Interviewer: This site mixes greasy leucines and isoleucines with charged arginines and glutamates. How does a small helical binder cover the first kind while satisfying the second?

Designer: That is the problem posed by this C4-type zinc ribbon domain-containing protein from Lentisphaerota. All structures and binding effects here are computed rather than measured, and may be mistaken.

Interviewer: The target sequence is: MRDTVKLLLRLQELELIREEARILRRHDQQDKMTQLDDTQRSLREQVEEQWLHRFDGLRRSGIAVVHEFGGICQNCRMSISLGMLNRMRKGESEWICPNCGRFLLLSDEG

Our starting minibinder is: EEEEEEEASEDEEEELIELLIQMTRLLRILRSLKRQLRSADEAEKEELLLEMKELAIEMRRILERAKKYPNEDLNEIFEDIYKRFKRIMSQ

Predicted starting complex, target first:
């Protein structure tokens, strides 16, 4: 699950770059985005379809992937129980915030 | 040999993309600091302005590293994001 969330985080960061560049280059710069497009396409090929569908749904309303620090989801700022974090780290639960549904990249503080 | 050259070029592109990710993150942080300034008292304003100065220093360091790897398409993206950053700093 860690590798999947890392891929989604990188994909999200590339989408954010593209959003900034698109605002500045509305008219005639579409060809110059090819390197980012190729990277985004490669990342999407590495992620299972079910996770891409959830990711894309979350991205329509904002950020889909955030960090967890000190047991706190950095999107909704809610606490995540130690039991839940332990299950996620053991691979017994998916790396998804139980409150807001965003993907969590867990810290190594385990 | 072509594989080695292609792999080195991919590493350079990957590093430039990492730098772009960092720049975009700094821009988002700057927007958050600017929002906080709207409701900040005098002590909070001083802290926020110091954080903004630190962001500007880091932004320049990212641009200096990006110049080590000339890439016409990606360099234009760096310039566009940097122009946006400067505009927000001056607001």
């Amino acid at each position: 699950m860690r590798d999947t969330v890392k891929l989604l985080l990188r994909l999200q960061e590339l989408e954010l770059i593209r959003e900034e560049a698109r605002i500045l280059r509305r008219h005639d710069q579409q060809d110059k985005m090819t390197q980012l497009d190729d990277t985004q396409r490669s990342l999407r090929e590495q992620v299972e379809e079910q996770w891409l569908h959830r990711f894309d749904g979350l991205r329509r309303s904002g950020i889909a992937v955030v960090h967890e620090f000190g047991g706190i989801c950095q999107n909704c700022r809610m606490s995540i129980s130690l039991g839940m974090l332990n299950r996620m780290r053991k691979g017994e639960s998916e790396w998804i915030c139980p409150n807001c549904g965003r993907f969590l990249l867990l810290s190594d503080e385990g | 040999e072509e594989e080695e050259e292609e792999e080195a070029s991919e590493d350079e592109e990957e590093e430039l993309i990492e730098l772009l990710i960092q720049m975009t993150r700094l821009l988002r942080i700057l927007r958050s600091l600017k929002r906080q300034l709207r409701s900040a008292d005098e002590a909070e304003k001083e802290e926020l302005l110091l954080e903004m100065k630190e962001l500007a220093i880091e932004m320049r360091r990212i641009l200096e590293r990006a110049k080590k790897y000339p890439n016409e398409d990606l360099n234009e993206i760096f310039e566009d994001i940097y122009k946006r950053f400067k505009r927000i700093m001056s607001q």

Each round mutates the template, the best design so far. We begin with E18D and I77A. Binder E18, in helix 1, forms a salt bridge with target R10, and I77, in helix 3, rests against target L36.

Designer: Predicted affinity decreases sharply, and no reliable pose emerges. Both side chains shrink, so the charge may fall short and a hydrophobic contact may open up.

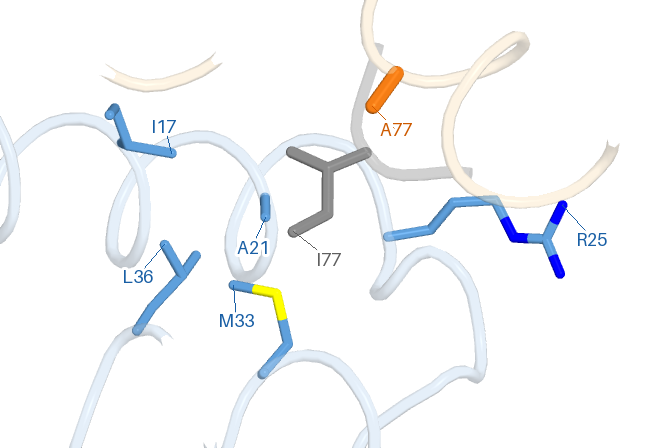
I77A near target I17, A21, M33 and L36, with the old side chain gray, the new one orange and target residues blue. In every panel, a dashed line is a polar contact in that particular model; a bond that most other predictions lack is treated as absent in the text.

Interviewer: What about D73V and L74Y in helix 3? The old residues lie against target K32 and Q35, respectively.

Designer: This is predicted to bind better and becomes the template. V73 stays on target K32, while Y74 meets target M33. The pose shifts: binder I17 reaches target Q35 and binder I77 reaches target L24, though binder E76 loses its salt bridge to target R25. Added nonpolar surface may help, through either mutation.

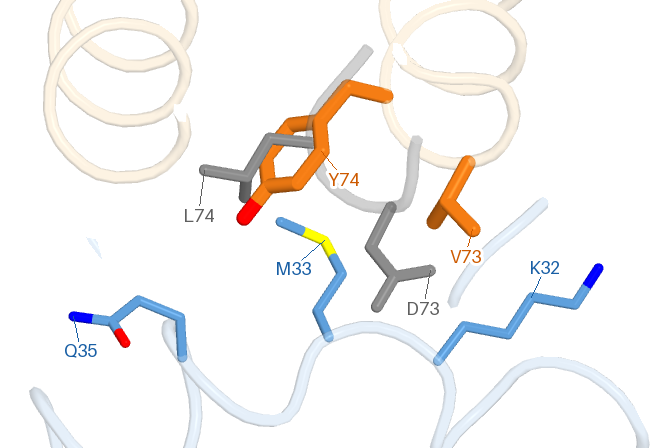
D73V and L74Y beside target K32, M33 and Q35.

Interviewer: Next are R31M and Y74E. Binder R31, in helix 1, pairs with target E20, and Y74 touches target M33.

Designer: It is expected to be a much weaker binder, with no trustworthy placement. Methionine cannot form the salt bridge, and glutamate probably suits a greasy neighbor poorly.

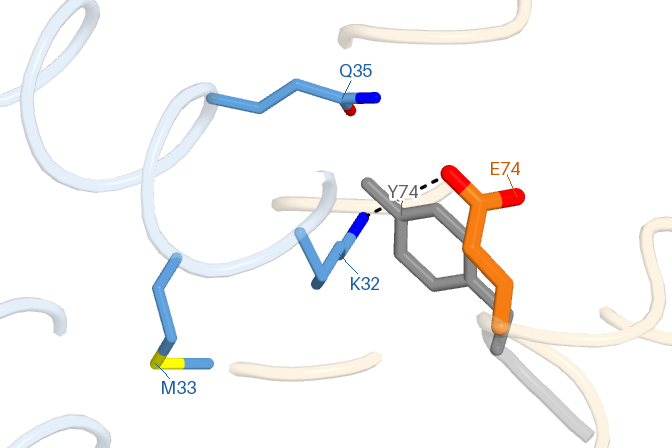
Y74E with target K32, M33 and Q35.

Interviewer: And R31K with R84Q? Both arginines form salt bridges with target E20. R84, in helix 3, also hydrogen-bonds to its backbone and sits near target R25.

Designer: Predicted affinity increases, so both carry forward. K31 keeps the bridge, and binder R28 adds one to target E20. Q84 retains the backbone bond and leans on target R22. Removing a positive charge near target arginines plausibly helps, though the lysine may contribute.

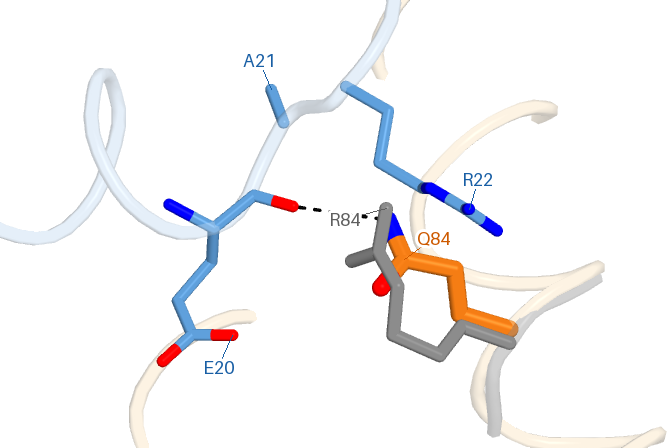
R84Q beside target E20, A21 and R22.

Interviewer: How do L20M and I81V fare? Binder L20, in helix 1, covers target I17, and I81, in helix 3, covers target A21.

Designer: The pair is predicted to bind far worse. M20 still meets target I17, but the shorter V81 only grazes target A21. Helix 1 also loses contacts with target L14 and L16, suggesting a looser fit overall.

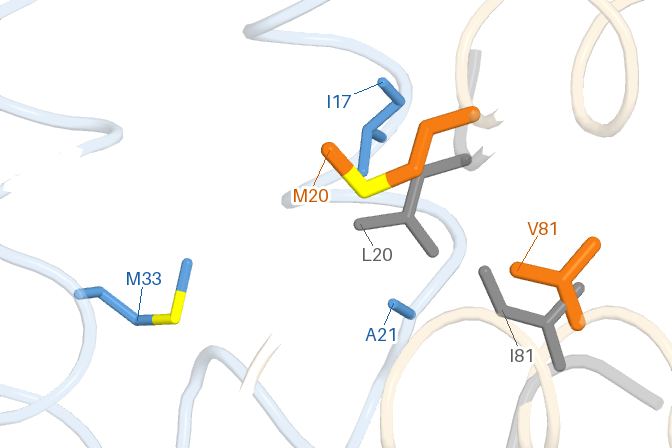
L20M and I81V with target I17, A21 and M33.

Interviewer: Take E13L and E18V in helix 1. Binder E13 lies against target Q35, and E18 pairs with target R10.

Designer: Predicted affinity decreases steeply, leaving no dependable pose. Valine cannot pair with arginine, and leucine may be ill suited to this polar spot.

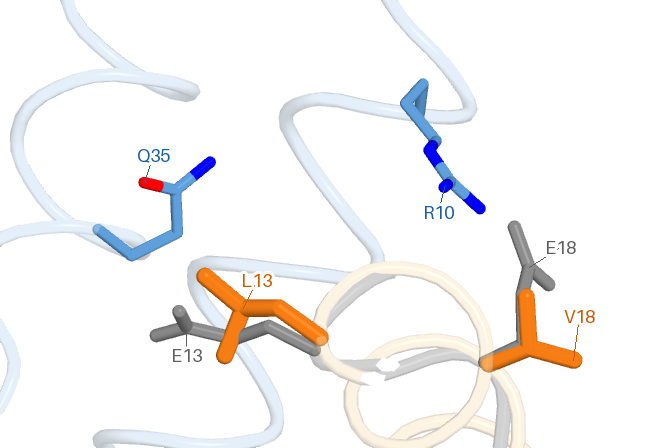
E13L and E18V laid onto the template's pose, near target R10 and Q35.

Interviewer: Now K31R and I77L. Binder K31 bridges to target E20, while I77 touches target L24 and M33.

Designer: That is expected to be a far weaker binder. R31 keeps the bridge, but L77 holds only target M33. Binder I21 leaves target L14, I81 leaves target A21, and D80 loses a bond to target I23's backbone. Such conservative mutations offer no obvious explanation.

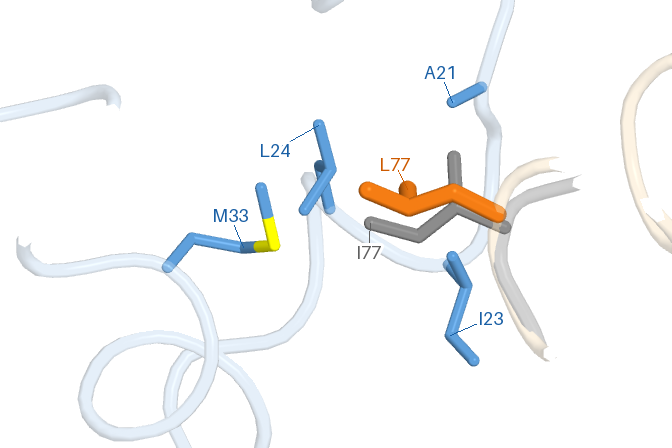
I77L among target A21, I23, L24 and M33.

Interviewer: What of E18F and Q84Y? Binder E18 pairs with target R10, and Q84 contacts target R22 and the backbone of target E20.

Designer: The variant is predicted to bind much worse, and its position is uncertain. The lost salt bridge or the bulky rings could be responsible.

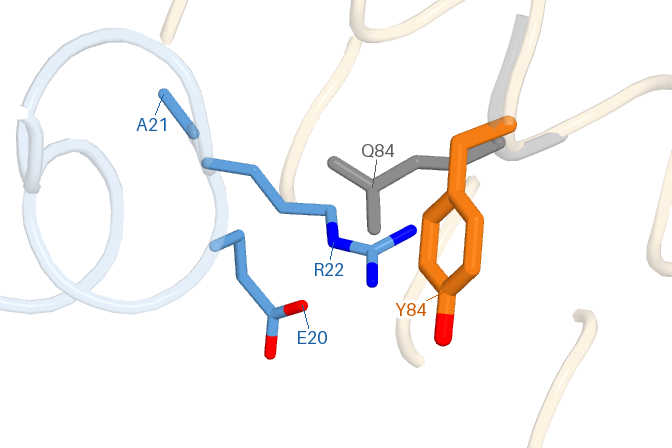
Q84Y laid onto the template's pose, beside target E20, A21 and R22.

Interviewer: Consider Y74W and E76R in helix 3, where the old residues touch target M33 and I23, respectively.

Designer: There is a large decrease in predicted affinity, without a credible pose. Tryptophan may crowd the site, or arginine may be repelled by this arginine-rich stretch of the target.

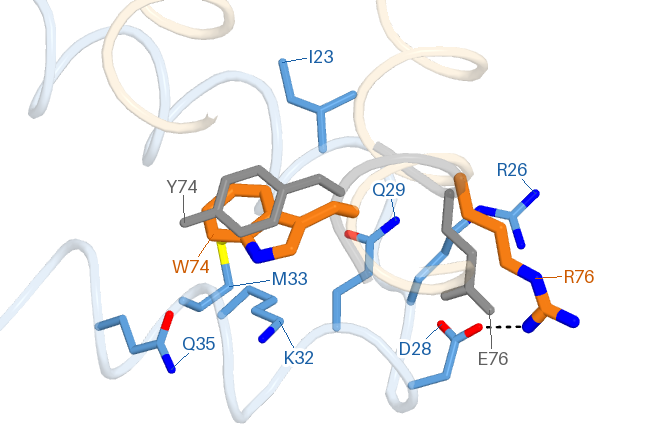
Y74W and E76R near target I23, R26, K32 and M33.

Interviewer: Then A43E and D80G. Binder A43, in helix 2, has no lasting target contact. D80, in helix 3, lies against target A21, R22 and I23, hydrogen-bonding to the backbone of the latter pair.

Designer: This is expected to be a stronger binder, and it becomes the template. E43 stays clear of the target, and G80 merely brushes target E20 and A21. Binder E13 and Y74 gain hydrogen bonds to the backbone of target Q35 and L36, respectively, and binder I17 reaches target L36. Some packing goes, including Y74 on target M33. Glycine may let the binder reseat, but its effect is not isolated.

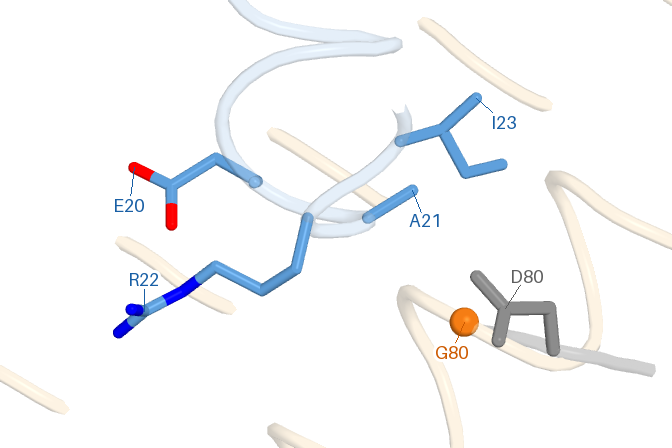
D80G beside target E20, A21, R22 and I23.

Interviewer: What happens with E13L and Q84H? Binder E13 now bonds to target Q35's backbone, and Q84 rests on target R22.

Designer: Predicted affinity decreases greatly, and no pose is convincing. Leucine's side chain cannot hydrogen-bond, and histidine may fit less readily than flexible glutamine.

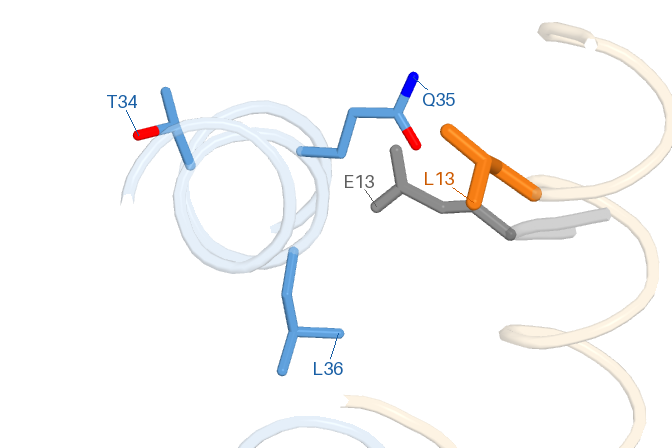
E13L near target T34, Q35 and L36.

Interviewer: And R28Q with K31H, in helix 1? Binder R28 skims target L16, E20 and I63, while K31 pairs with target E20.

Designer: They are predicted to bind far worse, with no reliable arrangement. Histidine is mostly neutral, so target E20 probably loses both nearby positive charges.

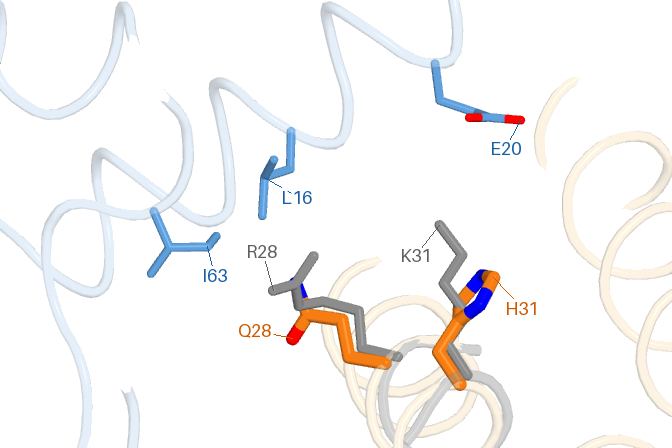
R28Q and K31H with target L16, E20 and I63.

Interviewer: How about E13G and E14N? Binder E13 has its bond to target Q35, which binder E14 scarcely reaches.

Designer: The result is expected to be a much weaker binder, lacking a settled pose. Glycine removes the bonding side chain, and both replacements could weaken helix 1.

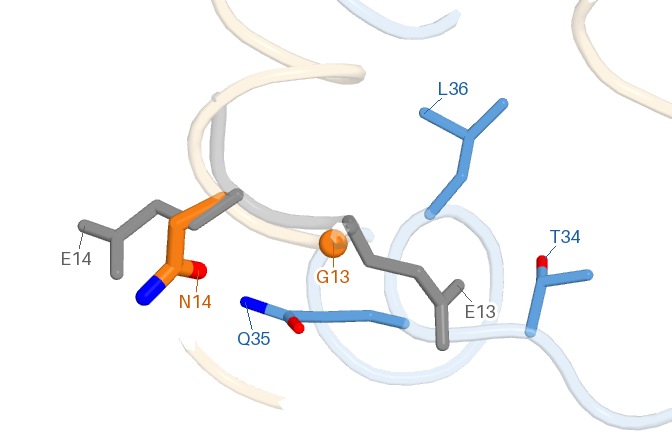
E13G and E14N laid onto the template's pose, near target T34, Q35 and L36.

Interviewer: Next, R28N and E76D. Binder R28 lightly contacts target L16, E20 and I63, and E76 lies on target I23.

Designer: Again predicted affinity decreases sharply, and the placement is unclear. Aspartate keeps the charge at 76, so lost reach may matter, as may the lost charge at 28.

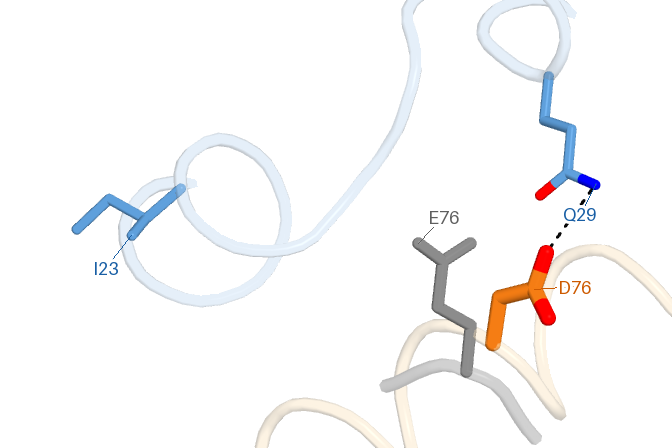
E76D near target I23 and Q29.

Interviewer: What about A8P and I77L? Binder A8, in helix 1, makes no steady target contact, and I77 now touches target I23.

Designer: Predicted affinity is essentially unchanged, so the template stays. P8 remains off the interface, while L77 touches target I17, R18 and I23. Leucine seems tolerable here, unlike in its earlier pairing and template, but extra contacts bring no evident gain.

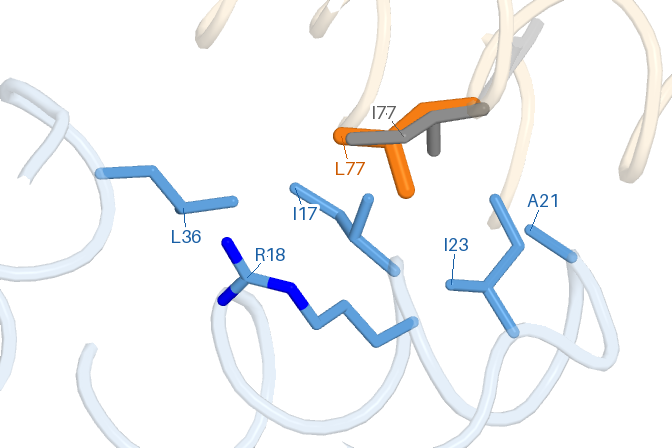
I77L among target I17, R18, A21, I23 and L36.

Interviewer: Take E76F and G80L. Binder E76 rests on target I23, and G80 grazes target E20 and A21.

Designer: This is predicted to bind much worse, with no dependable pose. Leucine may not fit the space at 80, though the phenylalanine could also interfere.

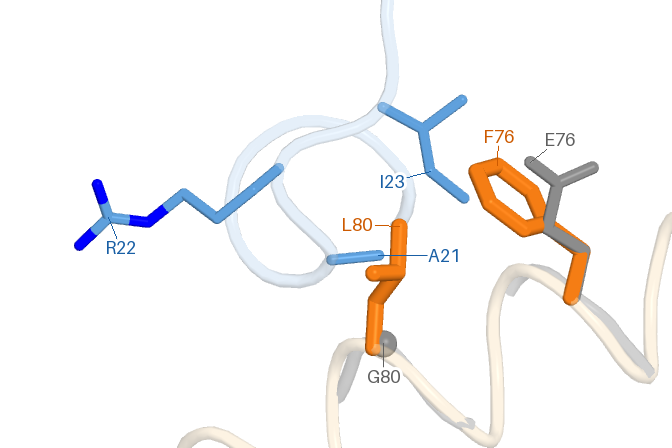
E76F and G80L laid onto the template's pose, beside target A21, R22 and I23.

Interviewer: And L27F with Q84H? Binder L27, in helix 1, lies against target E20, and Q84 against target R22.

Designer: A far weaker binder is expected, and its pose is unresolved. Either ring may crowd this patch; histidine at 84 never appears alone, so the cause stays open.

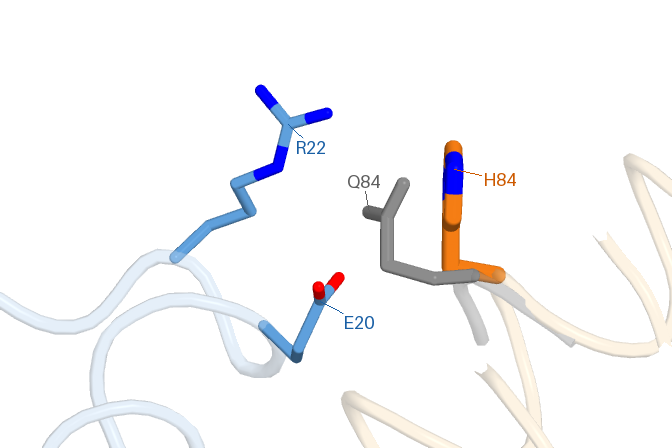
Q84H laid onto the template's pose, near target E20 and R22.

Interviewer: Which design is best overall?

Designer: The one carrying R31K, A43E, D73V, L74Y, D80G and R84Q. It is predicted to bind far better than the start, with a confidently modelled interface.

Its sequence is: EEEEEEEASEDEEEELIELLIQMTRLLRILKSLKRQLRSADEEEKEELLLEMKELAIEMRRILERAKKYPNEVYNEIFEGIYKQFKRIMSQ

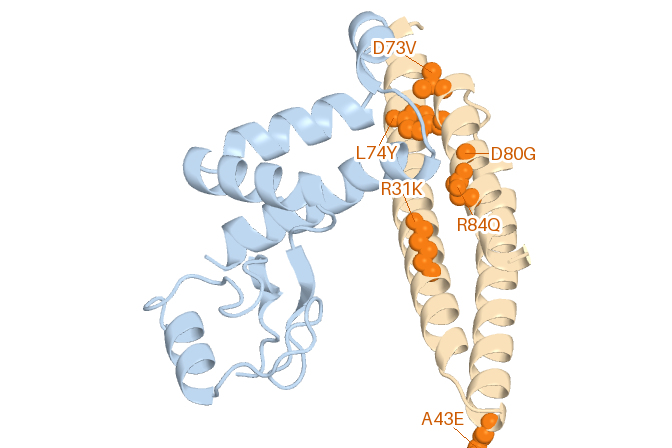
The whole final complex, target pale blue and binder pale orange, with side chains that differ from the start as orange spheres.

Interviewer: So what does this target want from a binder?

Designer: The predictions favor a hydrophobic center: binder I17 on target L36, L20 on target I17, I21 on target L14, I77 on target I23, and I81 on target A21. Around it, they favor glutamate at binder 18 for target R10, lysine at 31 for target E20, and binder E13 and Y74 bonding to the backbone of target Q35 and L36. Near the target's R22 and I23, they favor glutamate at binder 76, glycine at 80 and neutral glutamine at 84.

Because mutations come in pairs, the cautions are inferences. Avoid removing the charges at binder 18, 28 and 31, losing the polar side chain at 13, shrinking 77 or 81, and placing rings at 27, 76 or 84.